The target is the ATP-PPase domain of GMP synthase subunit B from Saccharolobus islandicus: FDPASFVKEIGPQLKQKVGNERVLAAVSGGVDSTTAAVLAYNLLGNKVIPVLIDTGFLRKNEAEKIKAYLSNVLPNLIVVDERETFTSEIEGMEEAEAKRKKFRELFYSSISSLMRKFNAKYLMQGTIAADWVETQGGIKTQHNVLVQIGIDTEKEWGFTLIEPLADLYKNEVRELARYLKLPKEISER

The starting binder is a nanobody of 115 residues: QLQLVESGGGLVQAGGSMRLSCAASRNFDVILYGWHRQAPGKQRELVAKITDLRTYYADSVKGRFTISRDNTKNTVYLQMNSLKVEDTAVYYCAALVGESGRIYWGQGTQVTVSS

This is the structural model for those sequences.
Amino acid sequence: FDPASFVKEIGPQLKQKVGNERVLAAVSGGVDSTTAAVLAYNLLGNKVIPVLIDTGFLRKNEAEKIKAYLSNVLPNLIVVDERETFTSEIEGMEEAEAKRKKFRELFYSSISSLMRKFNAKYLMQGTIAADWVETQGGIKTQHNVLVQIGIDTEKEWGFTLIEPLADLYKNEVRELARYLKLPKEISER
Amino acid sequence: QLQLVESGGGLVQAGGSMRLSCAASRNFDVILYGWHRQAPGKQRELVAKITDLRTYYADSVKGRFTISRDNTKNTVYLQMNSLKVEDTAVYYCAALVGESGRIYWGQGTQVTVSS
Repeated sequence: FDPASFVKEIGPQLKQKVGNERVLAAVSGGVDSTTAAVLAYNLLGNKVIPVLIDTGFLRKNEAEKIKAYLSNVLPNLIVVDERETFTSEIEGMEEAEAKRKKFRELFYSSISSLMRKFNAKYLMQGTIAADWVETQGGIKTQHNVLVQIGIDTEKEWGFTLIEPLADLYKNEVRELARYLKLPKEISER
Repeated sequence: QLQLVESGGGLVQAGGSMRLSCAASRNFDVILYGWHRQAPGKQRELVAKITDLRTYYADSVKGRFTISRDNTKNTVYLQMNSLKVEDTAVYYCAALVGESGRIYWGQGTQVTVSS
């Protein structure tokens, strides 16, 4: 895998697909979503609006730490505070599947609102091939929830999903992350 | 659940061409289609994969094979040209479905290239 060749190949394709439209990039603080956002920012500039939704289920101050770690590579990263909304709607729930469904609905509502606020046509996520084994086990992670939210948004509201890393394995994403100069605090997560 | 049904396999002479098709049983949003193959006594290997942004080919098939998709038919294709005896294998379609986050595999279709 050669990161420079990957960027050279995907750059024109991504530019042609996006055109003059705006892209909301969902950043979770993981290497995959952050690599996708940084790649897109380097290629498309201010057309990319990277967002981190703080749901209140992160570690204390983790959203602000992620923003600080990424200040050099994603200077326009926006932290969206949804802590009260998520915690008030979910903390009283007991069943795991009901919690996941509610979390998905709230996250989707936040994403949809941000897409309208910024007049973004595209939602970008960092789905990769290597995470497929985890999803085949039937237990969904935070990463899998984001993939599902992206699909639901495209079907219901006409936003178009972009997954620039979908054919990459985890080791290839980490090589790309190092090439794009992601900080070790993110690239080694 | 999602079923993937491969078709188009069979017997072909070396130097010939063949087109494989893989139809998804439902209108799911497939993020990534792949074609894999398994020759007798060998491990399954990736042949080609396609997203909305990229195609990828294994070095052994570059310039001879073309992957394509038709989202209106929920179908992925593999056009195989200049076939070699070494291309003899069972060919499997794979799909990453965004809704489930799962990889689904077809049952496979036999491709036999005779000299």

The site on the target includes a helix bearing Glu9, Ile10, Leu14 and Lys17, a loop running from Phe159 to Tyr169, and residues from the middle of the chain such as Tyr108, Thr127, Trp132 and Ile151. Numbering is sequential along each chain and follows no antibody scheme.

All structures here, and all judgments of whether a change helps, harms or maintains binding, are computed rather than measured. Each candidate is made from, and compared with, the best design so far, called the parent.

## L53F and Y56T

Do L53F and Y56T, both in CDR2, make the binder–target association less stable?

No, the association is predicted to become more stable. The starting nanobody cannot be placed reliably on the target, but this candidate can. Its Phe53 lies against target Ile10, Gln13, Leu14 and Lys17 in the helix and Ile162, Glu163 and Pro164 in the loop, which offer plenty of nonpolar surface to an aromatic ring. Binder Thr56 only grazes target Asp167. The changes arrive together, so neither can take sole credit, and both are carried forward.

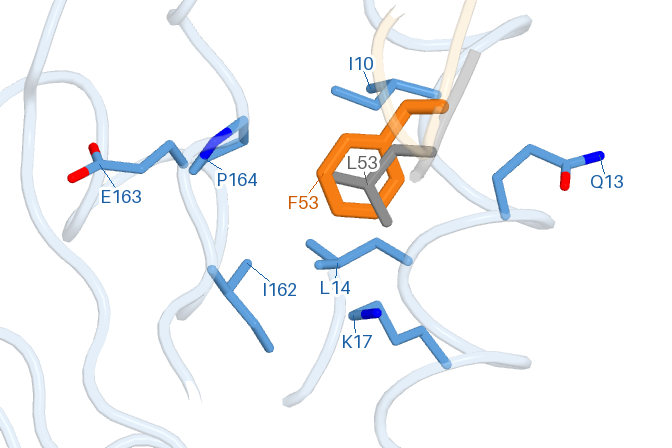
L53F, with the old side chain in gray, the new one in orange, and target residues including Ile10, Leu14, Ile162 and Pro164 in blue. Each close-up shows one of several predicted models, with close polar atoms joined by dashes; a bond that most other predictions lack is treated as absent in the text.

## R54W

Does R54W, in CDR2, damage binding to the target?

It does; predicted binding suffers badly. The parent's Arg54 rests against target Phe6 and forms salt bridges with Glu9 and Asp167, linking the helix and the loop. Tryptophan is bulky and uncharged, so it can replace neither bridge, which probably explains why the candidate has no dependable placement. Arg54 stays.

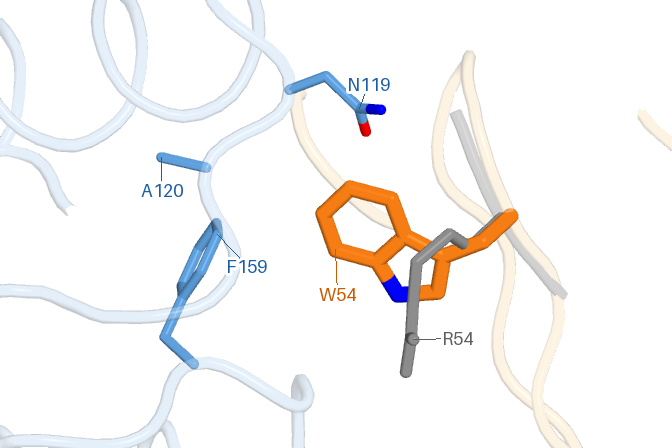
R54W, with the old binder laid onto the new pose, near target Asn119, Ala120 and Phe159.

## I103V

Would a candidate with I103V in CDR3 bind better or worse than the parent?

Neither; it is expected to bind about as well. Valine is one carbon smaller than isoleucine but still leans on target Trp132, and its backbone gains a hydrogen bond with that of target Gly138. The nanobody shifts, adding contacts from its Leu32 and Gly98 but bringing its Arg26 near the similarly charged target Lys155. These effects may offset one another, and the parent keeps Ile103.

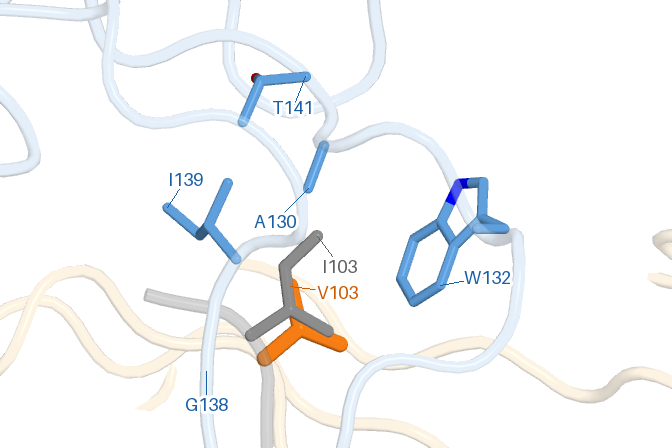
I103V beside target Ala130, Trp132, Gly138 and Ile139.

## F53L and E99V

Do F53L in CDR2 and E99V in CDR3 together improve or worsen binding?

They improve predicted binding. Binder Leu53 retains target Ile10, Gln13 and Pro164 but gives up the rest of the patch that phenylalanine covers. At position 99, glutamate only skims the target, including the acidic Asp152, while valine lightly brushes Leu146, Val147, Thr153 and Leu161. Removing a negative charge from these partly greasy, partly acidic surroundings may outweigh the lost ring contacts, although this candidate does not separate the two effects. Both changes enter the parent.

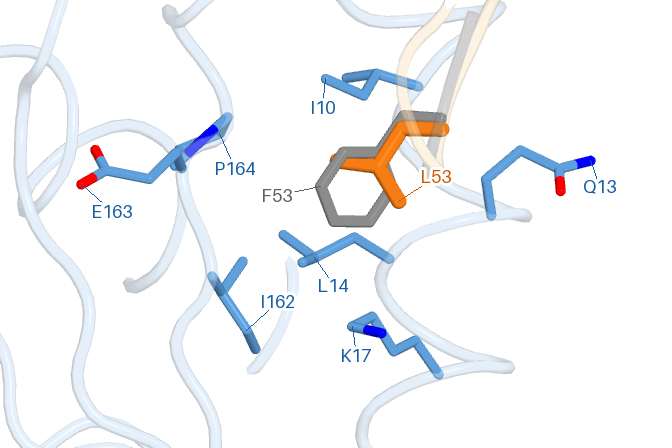
F53L among target Ile10, Gln13, Leu14, Ile162 and Pro164.

## V99F

How is binding affected by V99F in CDR3?

Positively, according to the prediction. Where valine makes only glancing contact, Phe99 settles against target Tyr108, Thr153, Phe159 and Leu161. The larger ring plausibly reaches an aromatic, hydrophobic patch that valine is too short to use. Binder Leu53 also picks up target Leu14, and Phe99 is carried forward.

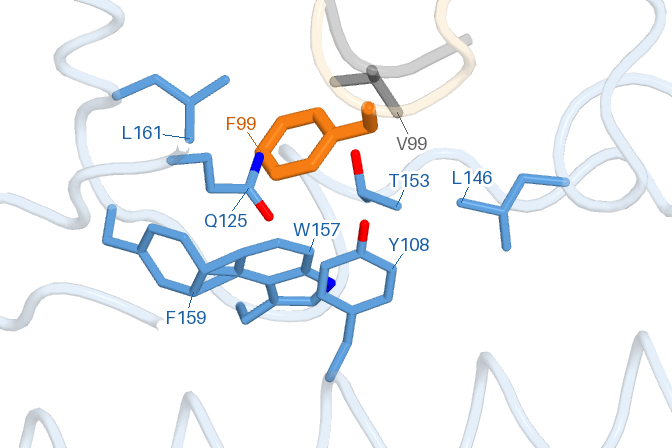
V99F near target Tyr108, Thr153, Phe159 and Leu161.

## L53F

Does L53F, now made on its own in CDR2, destabilize the association?

No, the modelled association becomes more stable. Leucine touches target Ile10, Gln13, Leu14 and Pro164; phenylalanine keeps these and adds Lys17, Ile162 and Glu163. Binder Leu32 also gains target Ala166.

This candidate isolates the benefit of the ring, which seems to fill the space between helix and loop more fully. It also suggests that E99V drives the earlier gain made alongside F53L. The parent now carries Phe53, Thr56 and Phe99.

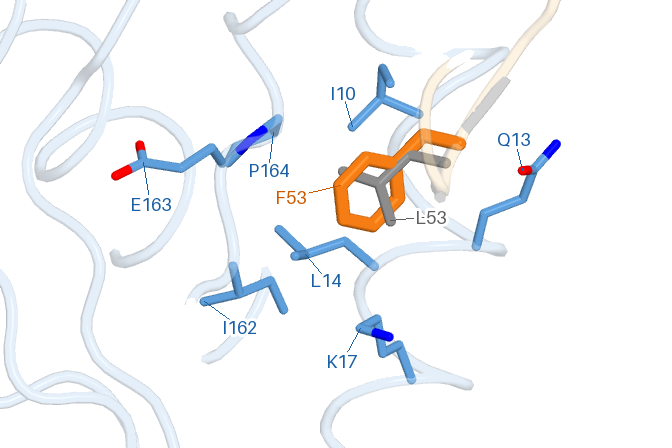
L53F with target Ile10, Leu14, Lys17, Ile162, Glu163 and Pro164.

## F99A

Is F99A, in CDR3, harmful to binding?

It isn't; computed binding holds steady. The parent's Phe99 contacts target Tyr108, Phe159 and Leu161, and its backbone accepts or donates a hydrogen bond at Tyr108. Alanine touches only target Leu146.

The nanobody repositions, gaining contacts through its Phe28, Leu32 and Arg44 while losing others through Ile31, Phe53 and Gly98. That rearrangement may compensate for the missing ring, so phenylalanine's advantage over valine does not make it indispensable. The parent is unchanged.

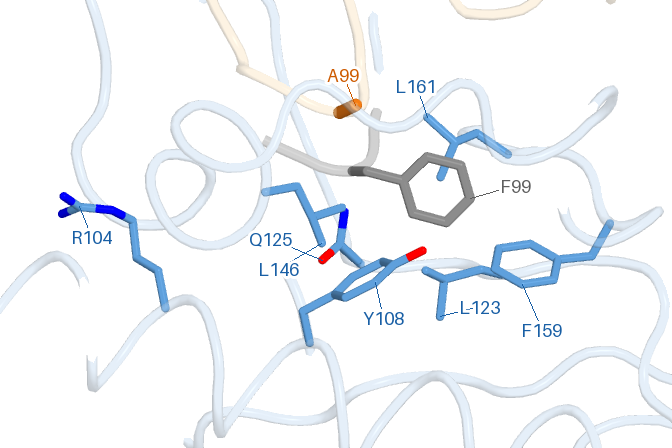
F99A near target Tyr108, Leu146, Phe159 and Leu161.

## R102N and I103H

Would the CDR3 pair R102N and I103H bind better or worse than the parent?

Neither; the prediction is about the same. Binder Arg102 lies against target Gln142 and hydrogen bonds to its backbone, whereas Asn102 meets Leu146. Binder Ile103 rests on target Trp132, whereas the more polar His103 meets Ala129, Ala130 and Gln142, bonding to the last through its own backbone. The pose moves, with further gains and losses elsewhere, apparently trading one set of contacts for a comparable one. Neither change is kept.

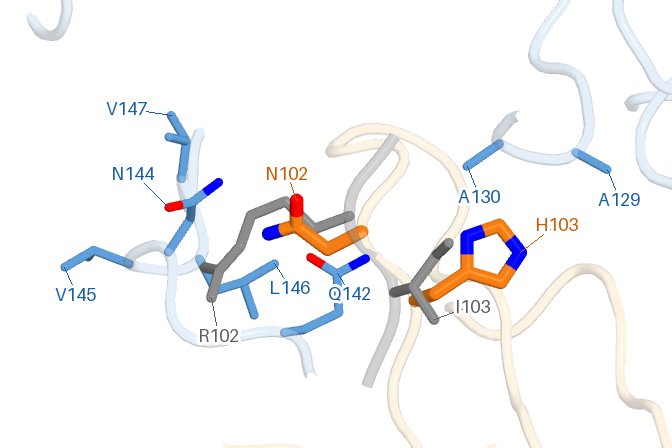
R102N and I103H with target Ala129, Ala130, Gln142 and Leu146.

## F99Y and R102E

Do F99Y and R102E, both in CDR3, improve binding or worsen it?

Neither; the pair looks neutral in the prediction. Tyr99 keeps the backbone hydrogen bond to target Tyr108 but leaves Phe159 and Leu161, and its hydroxyl finds the target backbone from Gln148 to Ile151. Glu102 lies against target Thr141 and Val147 in place of Gln142.

In the shifted pose, binder Asp29 approaches the like charge of target Asp152, and binder Ile31 loses target Leu161. New hydrogen bonds may balance these costs, but the separate effect of each change is unresolved. The parent stands.

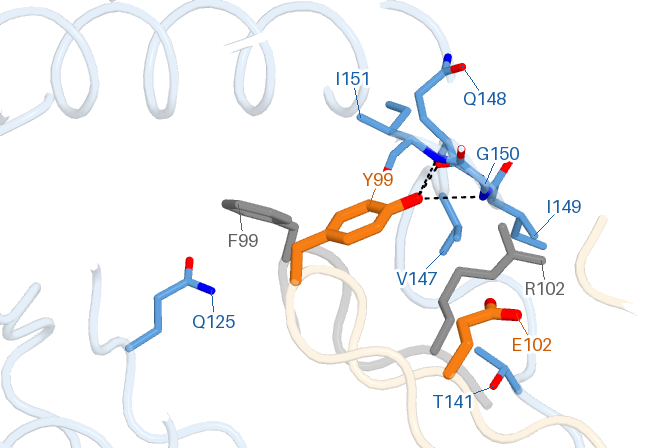
F99Y and R102E near target Thr141, Val147, Gln148, Gly150 and Ile151.

## F53T and R102S

What happens to binding with F53T in CDR2 and R102S in CDR3?

It is predicted to fall sharply, and no trustworthy binding arrangement emerges. Small, polar threonine is poorly suited to the patch around target Ile10, Leu14 and Pro164, and serine lacks arginine's reach toward target Gln142. Other candidates tolerate replacing Arg102, so the loss of Phe53 is the likelier cause, though neither change is tested alone. Both are discarded.

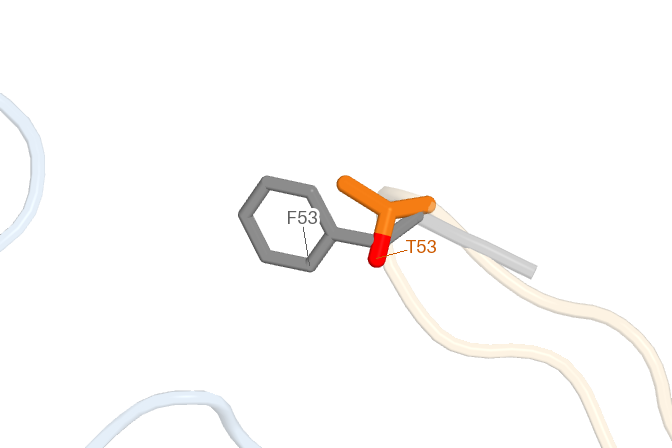
F53T, with the old binder laid onto the new pose and no target residue close enough to draw.

## D52Y

Does D52Y, in CDR2, make the association less stable?

Yes, it is predicted to become far less stable. The parent's Asp52 forms a salt bridge with target Lys17, a residue that binder Phe53 also touches. With tyrosine, the nanobody can no longer be positioned with confidence. Losing the charge pair is a likely reason, and extra bulk beside Phe53 may contribute. Asp52 remains.

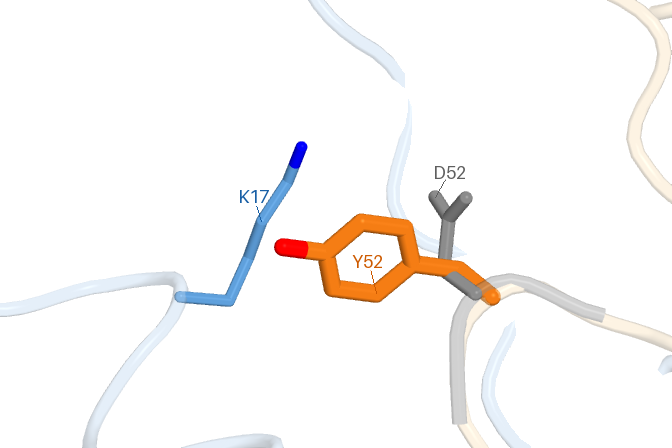
D52Y beside target Lys17.

## I31S

Does I31S, in CDR1, damage binding?

It does; modelled binding suffers. Ile31 nestles among target Thr127, Leu161, Glu163 and Ala166, while serine offers just a hydrogen bond to Glu163. As the pose shifts, binder Leu32, Lys49 and Gly98 lose contacts, and binder Asp29 comes near the similarly negative target Glu163. Some new contact forms with target Thr153 and Glu154, but it and the hydrogen bond seem poor compensation for isoleucine's nonpolar fit. Ile31 stays.

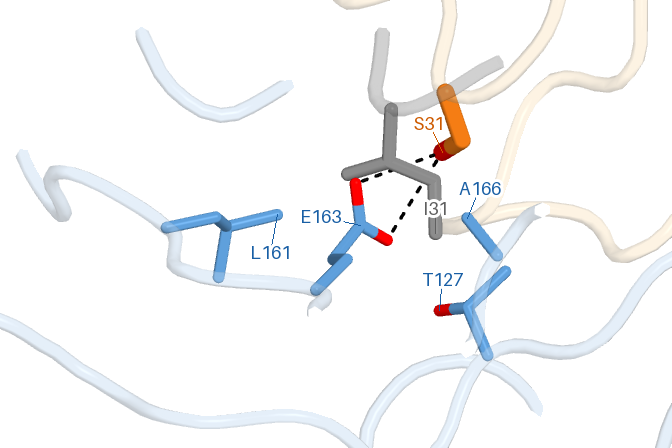
I31S among target Thr127, Leu161, Glu163 and Ala166.

## I103L

Would I103L, in CDR3, leave the nanobody binding better or worse than the parent?

Neither; expected binding is much the same. Leucine keeps isoleucine's contact with target Trp132, adds Ala130 and forms a hydrogen bond between its backbone and that of Lys140. The pose adjusts, gaining some contacts elsewhere while binder Leu32 loses target Ala166. As with valine, one aliphatic side chain appears to serve as well as another here. The change is not adopted.

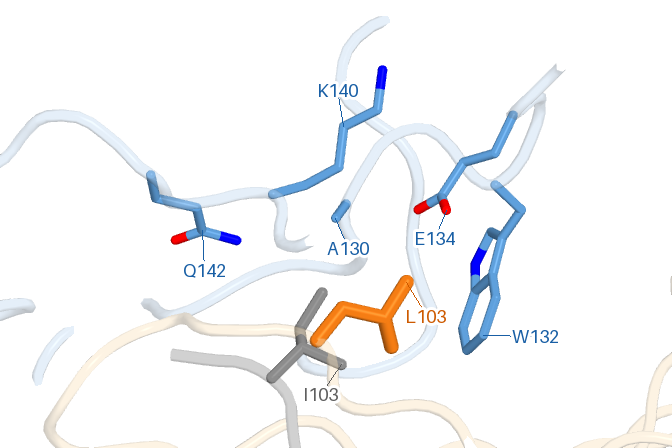
I103L with target Ala130, Trp132 and Lys140.

## S100T

Does S100T, in CDR3, improve or worsen binding?

It improves predicted binding slightly. Serine is only in marginal contact with target Ile151, whereas threonine sits against Gly150. Its extra methyl group may fit the backbone surface that glycine leaves exposed, a modest addition in keeping with the small gain. Thr100 joins the parent.

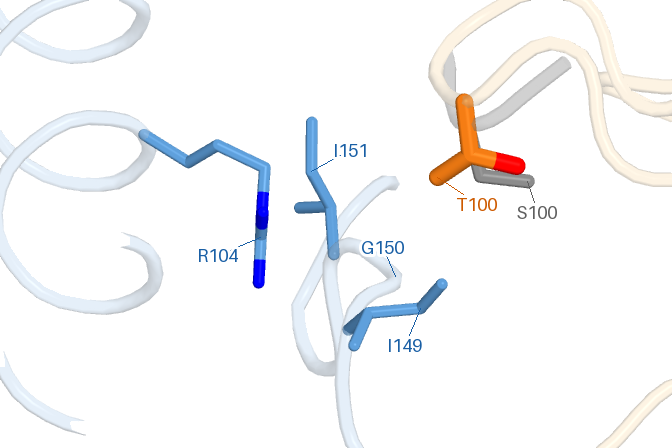
S100T near target Arg104, Ile149, Gly150 and Ile151.

## F99Y

How is binding affected by F99Y alone in CDR3?

Negatively, and the predicted loss is large. Phe99 lies against target Tyr108, Ile151, Phe159 and Leu161. Of these, Tyr99 keeps only Ile151, and it hydrogen bonds to target Asp152 and, backbone to backbone, Gly150. The pose shifts, and despite some new contacts, binder Ile31, Leu32 and Phe53 each lose a hydrophobic partner.

The hydroxyl may draw the ring toward polar groups at the expense of the wider interface. Context must matter, however, since tyrosine is tolerated alongside Ser100 and Glu102, and the contacts do not fully explain the difference. Phe99 is retained.

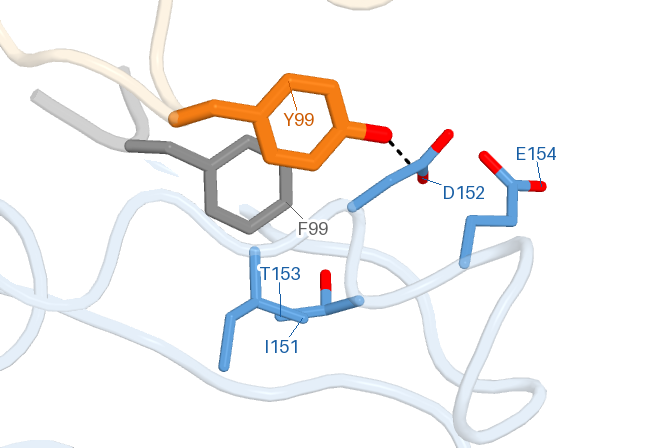
F99Y, with the old binder laid onto the new pose, near target Ile151, Asp152, Thr153 and Glu154.

## The resulting nanobody

The best design overall carries L53F, Y56T, E99F and S100T: QLQLVESGGGLVQAGGSMRLSCAASRNFDVILYGWHRQAPGKQRELVAKITDFRTTYADSVKGRFTISRDNTKNTVYLQMNSLKVEDTAVYYCAALVGFTGRIYWGQGTQVTVSS

It is predicted to bind far better than the starting nanobody, with moderate confidence in the modelled interface.

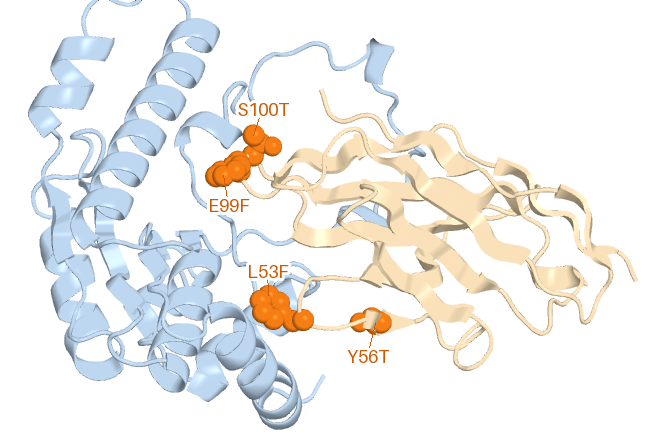
The whole final complex, with the target in pale blue, the binder in pale orange and the side chains that differ from the start as orange spheres.

## What does this target want from a binder?

The predictions favor a CDR2 with an aromatic ring between two charges. Binder Asp52 pairs with target Lys17, Phe53 covers the patch between helix and loop, and Arg54 pairs with target Glu9 and Asp167. In CDR1, they favor hydrophobic Ile31 against target Leu161 and Ala166. Target Trp132 provides another center of contact, met by binder Leu32, His36, Ala94, Ile103 and Trp105, although only position 103 is varied here.

CDR3 is more accommodating. Isoleucine, valine and leucine all serve at 103, and threonine has a slight edge over serine at 100. At 99, phenylalanine suits the patch around target Tyr108 and Phe159 and outdoes valine, yet alanine does about as well in a shifted pose.

The predictions argue against replacing the charges at 52 or 54 with bulky aromatics, and against a small polar residue at 31 or, probably, 53. They also disfavor tyrosine at 99 in the final background. At both 31 and 99, a new hydrogen bond is no assurance of a predicted gain when it comes with lost hydrophobic contact.